The target is a DUF551 domain-containing protein from Pseudomonas.

Target sequence: MTWIIAKDRLPAAGTTVLCKLRHWNTKSTVEELLTRVEEGDCTWRTAGDGCEISYDWDVIEWEE

Starting minibinder: NHNHHNFANLSPAEQAKLRMQQMVEAEIRKKIERIKTLKAQGGDPAEIQELVNEIAEIWRQNRGKYLNYKTVQKFKDQVQAALA

Predicted starting complex, target first:
């Protein structure tokens, strides 16, 4: 299990991976399953309901 | 004299959207300047926190409409710099 820095490399579009998200202000972190997408400026959607990620959360790492 | 402006080539709907984007961004910048002023004057931390919350609410409300991810990331950096 290897954590990849999202700024360095993204998984292929359509891939669902565990991601580490960090709140922009509090810097608290959570982990969530997200699907990589290429839909304009949308890079990730939740694996469950397919919603876009709130702008409050930054995807910083994903697990390969 | 064949002076063409990028804005003038946009449809009325596109022009209205651009004006709304500019207004939303200006509101965020105004609040960031207020944070800077309060920090410099030793102002009320509760008022500063309220401004931070207001800025975050603006980008939540304008997601996929008048703000995009790249612009929001720039403003996040500016807010953090103002708070430092």

All structures and binding effects here come from computation, not measurement.

## Mutant 1: A56I

Once A56I is made, the binder is predicted to grip more loosely than the starting design. Binder Ala56, in helix 2, only grazes target Trp24 and Asp56. With isoleucine, no reliable binding arrangement emerges, suggesting little room for a branched side chain. Alanine stays.

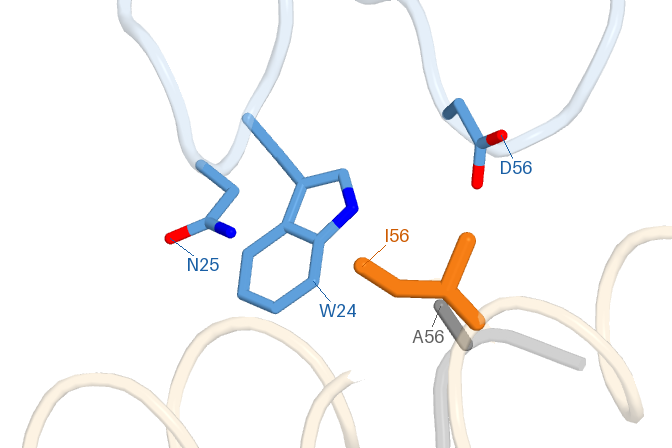
A56I, with the old side chain gray, the new one orange, and target Trp24, Asn25 and Asp56 blue. The close-ups each come from a single predicted structure, whose polar contacts are dashed; the text goes by what most predictions agree on, which may be fewer bonds.

## Mutant 2: V52K

V52K brings a predicted affinity gain over the starting design. The helix 2 valine rests against target Trp24. Lysine preserves that contact while also packing against and hydrogen-bonding to target Asn25. Its long hydrocarbon stem and polar tip seem suited to this aromatic and polar pair. V52K is carried forward.

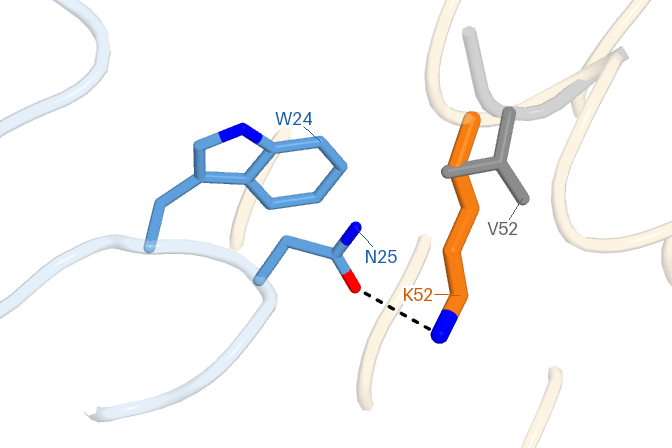
V52K beside target Trp24 and Asn25.

## Mutant 3: R63Y

What R63Y produces is far weaker predicted binding than the best design so far. Arg63, in the binder's loop, packs against target Glu52 and Tyr55, forms a salt bridge with that glutamate and hydrogen-bonds to the target's Ile53 backbone. The tyrosine mutant cannot be placed confidently, perhaps because its rigid ring fits poorly, and is dropped.

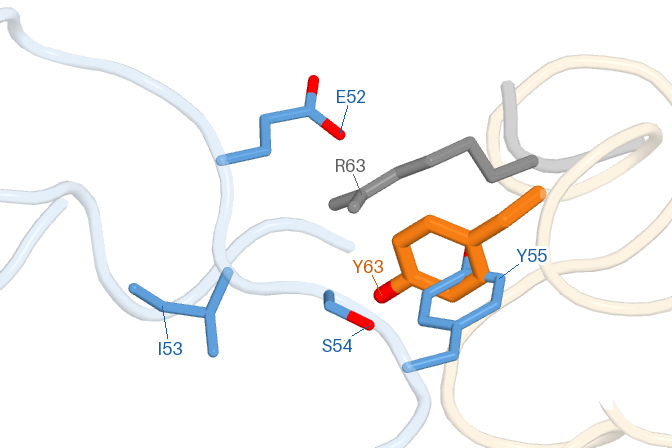
R63Y overlaid on the earlier pose, with target Glu52, Ile53 and Tyr55.

## Mutant 4: Y69R

With Y69R, the binder is expected to hold the target more tightly. Tyr69, in binder helix 3, lies against target Tyr55 and hydrogen-bonds through its backbone to target Asp41 and Tyr55. Arginine retains these contacts and adds a salt bridge to target Glu52, packing against target Ile53, and hydrogen bonds to the target backbone at Ile53, Ser54 and Trp57.

Binder Arg63 switches its hydrogen bond to the target's Glu52 backbone, and binder Gln73 loses one to target Asp58. The additions appear to outweigh that loss, and Y69R joins V52K.

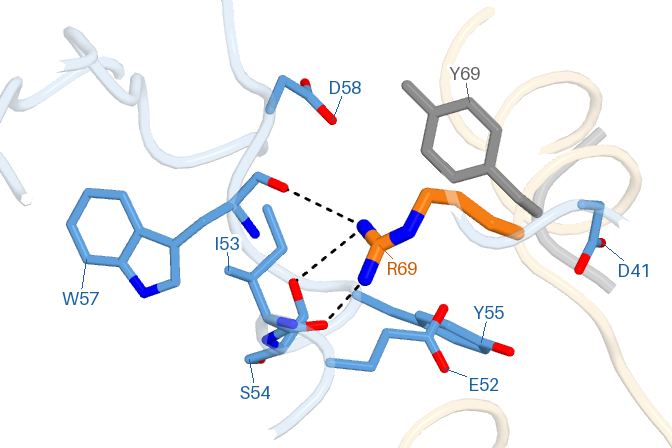
Y69R among target Asp41, Glu52, Ile53, Ser54, Tyr55 and Trp57.

## Mutant 5: G64K

G64K leaves predicted affinity about level. The loop glycine only brushes target Tyr55, whereas lysine forms salt bridges with target Asp41 and Glu52. However, binder Arg63 and Arg69 lose their contacts with that glutamate, so lysine may simply trade one interaction for another. Glycine remains.

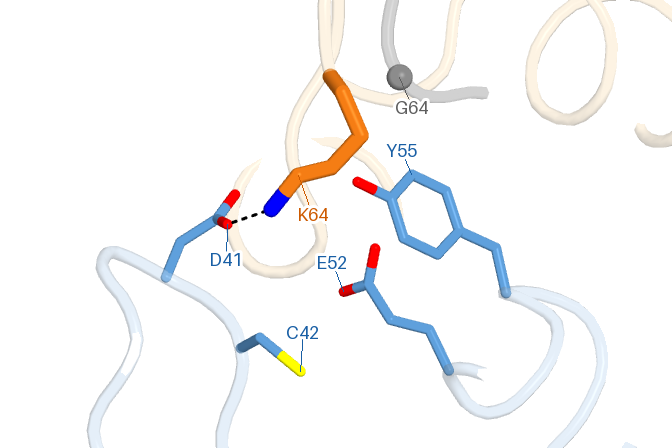
G64K with target Asp41, Cys42, Glu52 and Tyr55.

## Mutant 6: W59H

W59H produces much weaker modelled binding. Trp59, in binder helix 2, packs against target Trp24 and Tyr55 and hydrogen-bonds to target Asp56. Histidine yields no dependable complex, plausibly because its smaller ring cannot span all three partners. Tryptophan is retained.

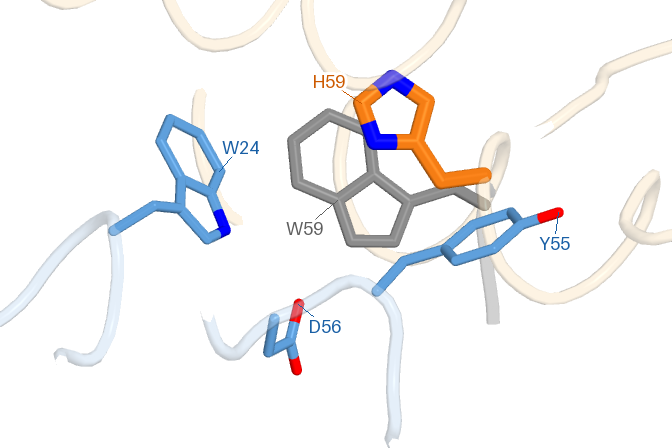
W59H near target Trp24, Tyr55 and Asp56.

## Mutant 7: V79L

Once V79L is made, the predicted grip loosens. At this helix 3 position, both valine and leucine touch target Trp24, while binder Arg63 loses its contacts with target Glu52. The local contacts do not explain the decline. Valine stays.

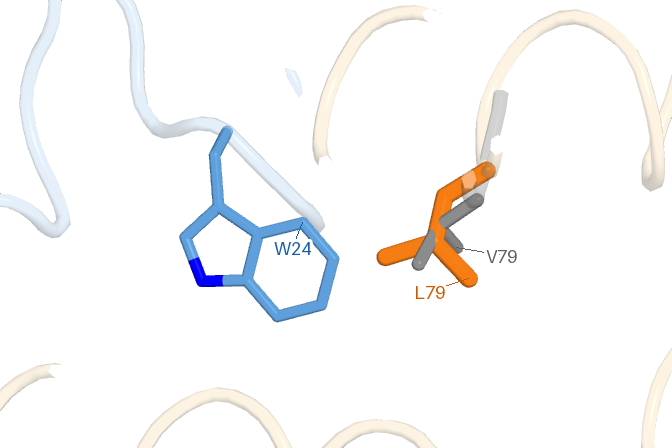
V79L beside target Trp24.

## Mutant 8: V72M

V72M brings a large predicted affinity loss. Val72, in binder helix 3, sits against target Tyr55. Methionine leaves the binder's placement uncertain, suggesting that this spot suits a compact side chain better than a long, flexible one. The mutation is set aside.

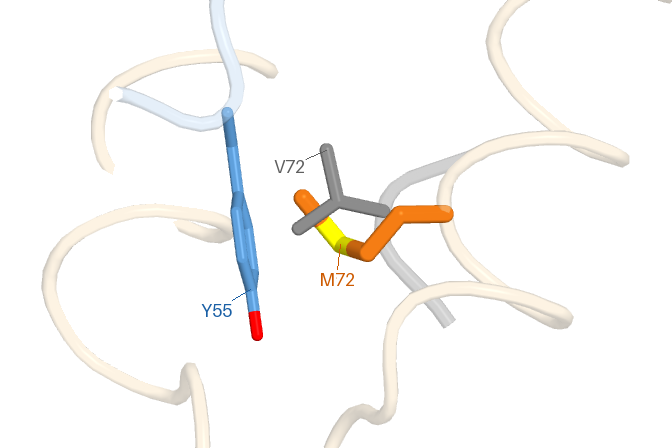
V72M beside target Tyr55.

## Mutant 9: L67H

The result of L67H is far weaker computed binding. Leu67, in the binder's loop, makes only glancing contact with target Tyr55, yet histidine gives no trustworthy pose. So slight a contact cannot explain this, though leucine might support the loop's shape. It is kept.

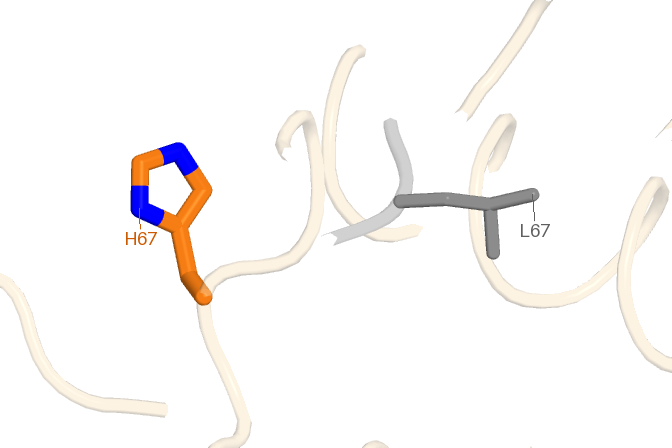
L67H overlaid on the earlier pose, with no target residue near enough to draw.

## Mutant 10: K52T+R69Y

With K52T+R69Y, the binder is predicted to hold far more loosely than the best design so far. Threonine keeps target Trp24 but loses target Asn25. Tyrosine retains only packing and a backbone hydrogen bond with target Tyr55, giving up arginine's wider network.

Hydrogen bonds return from binder Gln73 to target Asp58 and from binder Gln80 to target Asn25, apparently without compensating. The cost cannot be divided between the mutations, and neither is kept.

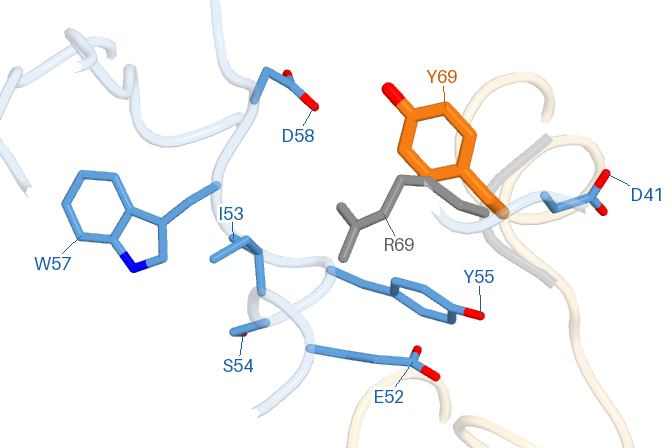
R69Y with target Asp41, Glu52, Ile53 and Tyr55.

## Mutant 11: A56G+R63P

A56G+R63P gives a gain in predicted affinity. Binder Ala56 by now packs against target Trp24, which glycine merely skims. Proline gives up arginine's contacts with target Glu52 and scarcely reaches target Tyr55.

Elsewhere, binder Gln49 and Asn53 gain hydrogen bonds to target Asn25, and binder Ile55 settles against target Trp24, although binder Arg69 loses hydrogen bonds to target Ser54, Tyr55 and Trp57. Glycine may let helix 2 sit closer while proline stiffens the loop, but neither is tested alone. Both are carried forward.

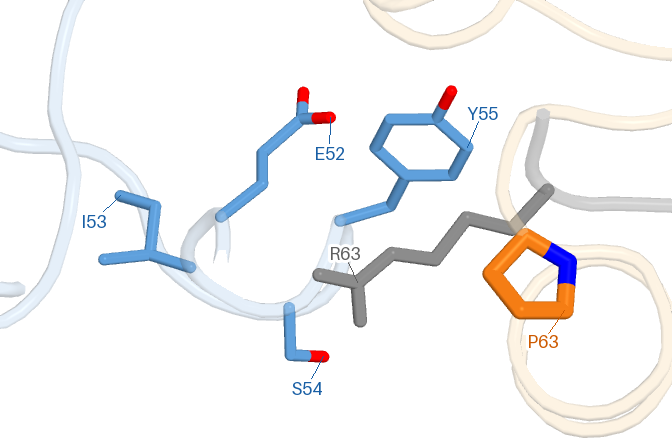
R63P near target Glu52, Ile53, Ser54 and Tyr55.

## Mutant 12: R69K+K76I

What R69K+K76I produces is much weaker predicted binding, with no reliable pose. Beforehand, binder Arg69 pairs with target Glu52, while Lys76 in binder helix 3 lies against target Trp24, hydrogen-bonds to the target's Tyr55 backbone and pairs with target Asp58. Isoleucine cannot make those polar contacts, and lysine has fewer hydrogen-bond donors than arginine. Either change could be responsible, and both are dropped.

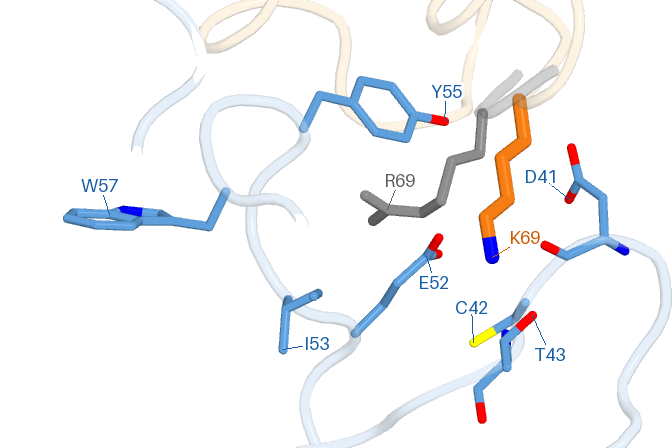
R69K overlaid on the earlier pose, with target Asp41, Glu52, Ile53 and Tyr55.

## Mutant 13: N53D+N68F

Once N53D+N68F is made, the expected grip is far looser. Asn53, in binder helix 2, hydrogen-bonds to target Asn25, whereas aspartate finds no lasting partner. At binder loop position 68, asparagine brushes target Asp41 and Tyr55, and phenylalanine only the former. Binder Arg69 gains packing against target Asp41. The lost hydrogen bond may matter, but the mutations are not separated, and neither is retained.

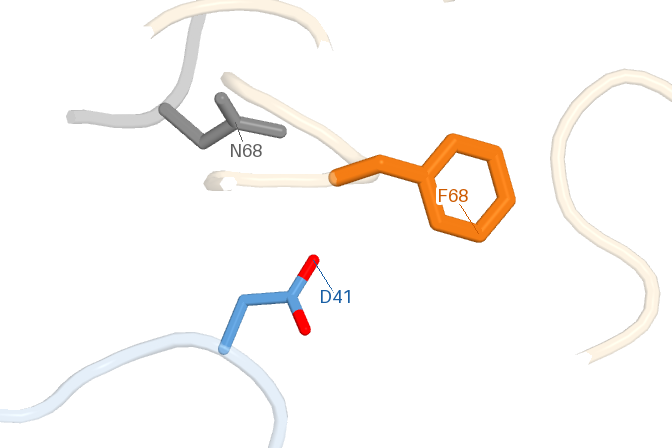
N68F near target Asp41, with the old binder overlaid on the new pose.

## Mutant 14: G64D+R69L

G64D+R69L causes a steep loss of predicted affinity and leaves no convincing complex. Binder Gly64 previously hydrogen-bonds through its backbone to target Tyr55. Aspartate could strain the loop or repel nearby target acids, while leucine cannot reproduce binder Arg69's salt bridge with target Glu52. Either may contribute, and the pair is discarded.

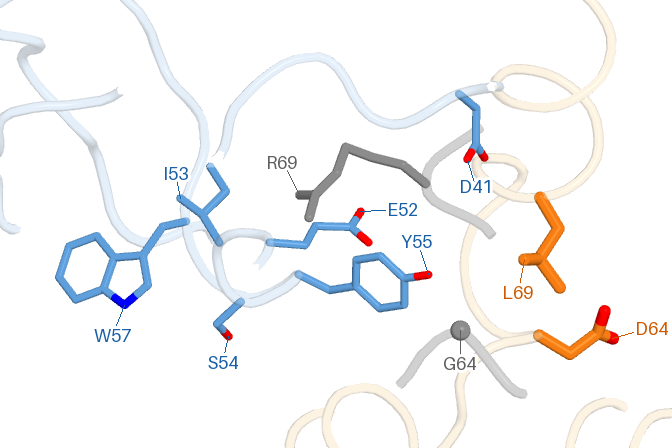
G64D+R69L overlaid on the earlier pose, with target Asp41, Glu52 and Tyr55.

## Mutant 15: R69Y+Q80D

R69Y+Q80D produces tighter modelled binding than the best design so far. Tyrosine gives up the salt bridge to target Glu52, but keeps the hydrogen bonds to target Asp41 and Ile53 and packs across target Asp41, Cys42, Ile53 and Tyr55. In binder helix 3, Gln80 has no steady partner, whereas aspartate forms a salt bridge with target Lys27.

Arginine outranks tyrosine in mutant 4, so either the new salt bridge compensates or the altered surroundings now suit the ring. Both mutations are kept.

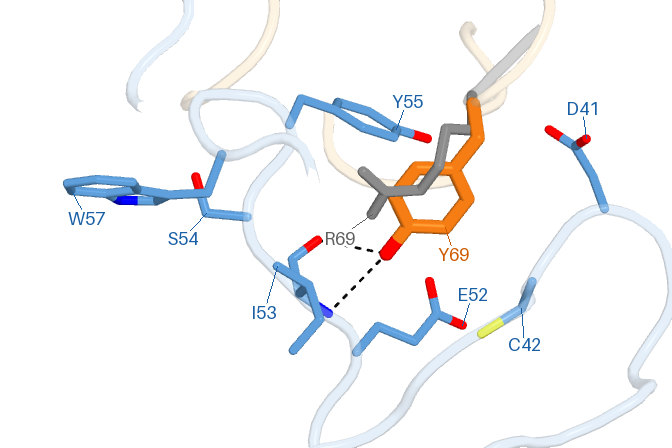
R69Y among target Asp41, Cys42, Glu52, Ile53 and Tyr55.

## Mutant 16: R60K+K76M

With R60K+K76M, the binder is predicted to grip far more loosely, and its placement becomes uncertain. Arg60, in binder helix 2, packs and forms a salt bridge with target Asp56, as binder Lys76 does with target Asp58. R60K preserves charge but changes geometry, while K76M removes charge. Both mutants lacking binder Lys76 fare badly, which suggests its importance without isolating it. Neither mutation is adopted.

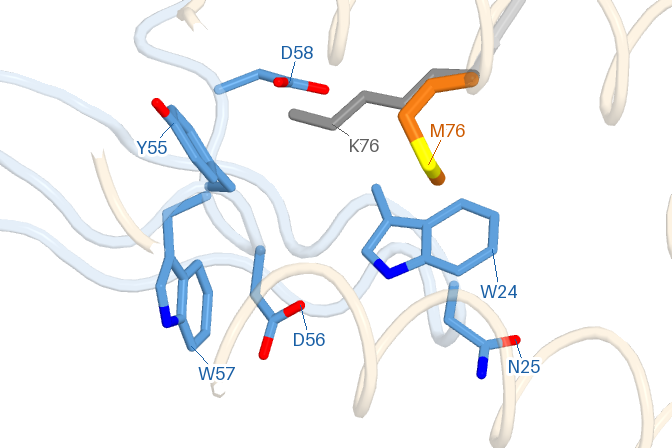
K76M overlaid on the earlier pose, with target Trp24, Tyr55 and Asp58.

## The resulting design

The best design overall is mutant 15, predicted to bind far better than the start. It carries V52K+A56G+R63P+Q80D, with position 69 back at tyrosine.

Final sequence: NHNHHNFANLSPAEQAKLRMQQMVEAEIRKKIERIKTLKAQGGDPAEIQELKNEIGEIWRQNPGKYLNYKTVQKFKDQVDAALA

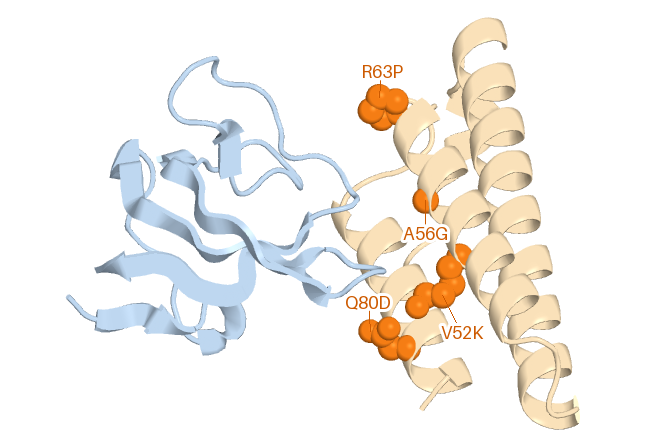
The whole final complex, with the target pale blue, the binder pale orange and side chains that differ from the start as orange spheres.

## What this target wants

The predictions favor hydrophobic packing around target Trp24 and Tyr55. Binder Trp59 spans both, supported by compact valines at 72 and 79 and by Ile55. Binder Lys52 combines packing with a hydrogen bond to target Asn25, which binder Gln49 and Asn53 also engage.

Around this core, they favor complementary charges: binder Arg60 with target Asp56, binder Lys76 with target Asp58, and binder Asp80 with target Lys27, although each is varied only in a double mutant. Binder position 69 suits arginine's polar network or tyrosine's broad packing, depending on context, and Gly56 with Pro63 is favored as a pair.

In the binder, the predictions argue against bulk at 56, longer side chains at 72 or 79, tyrosine at 63, histidine at 59 or 67, and probably loss of charge at 76. An extra salt bridge offers little predicted benefit when it displaces existing contacts.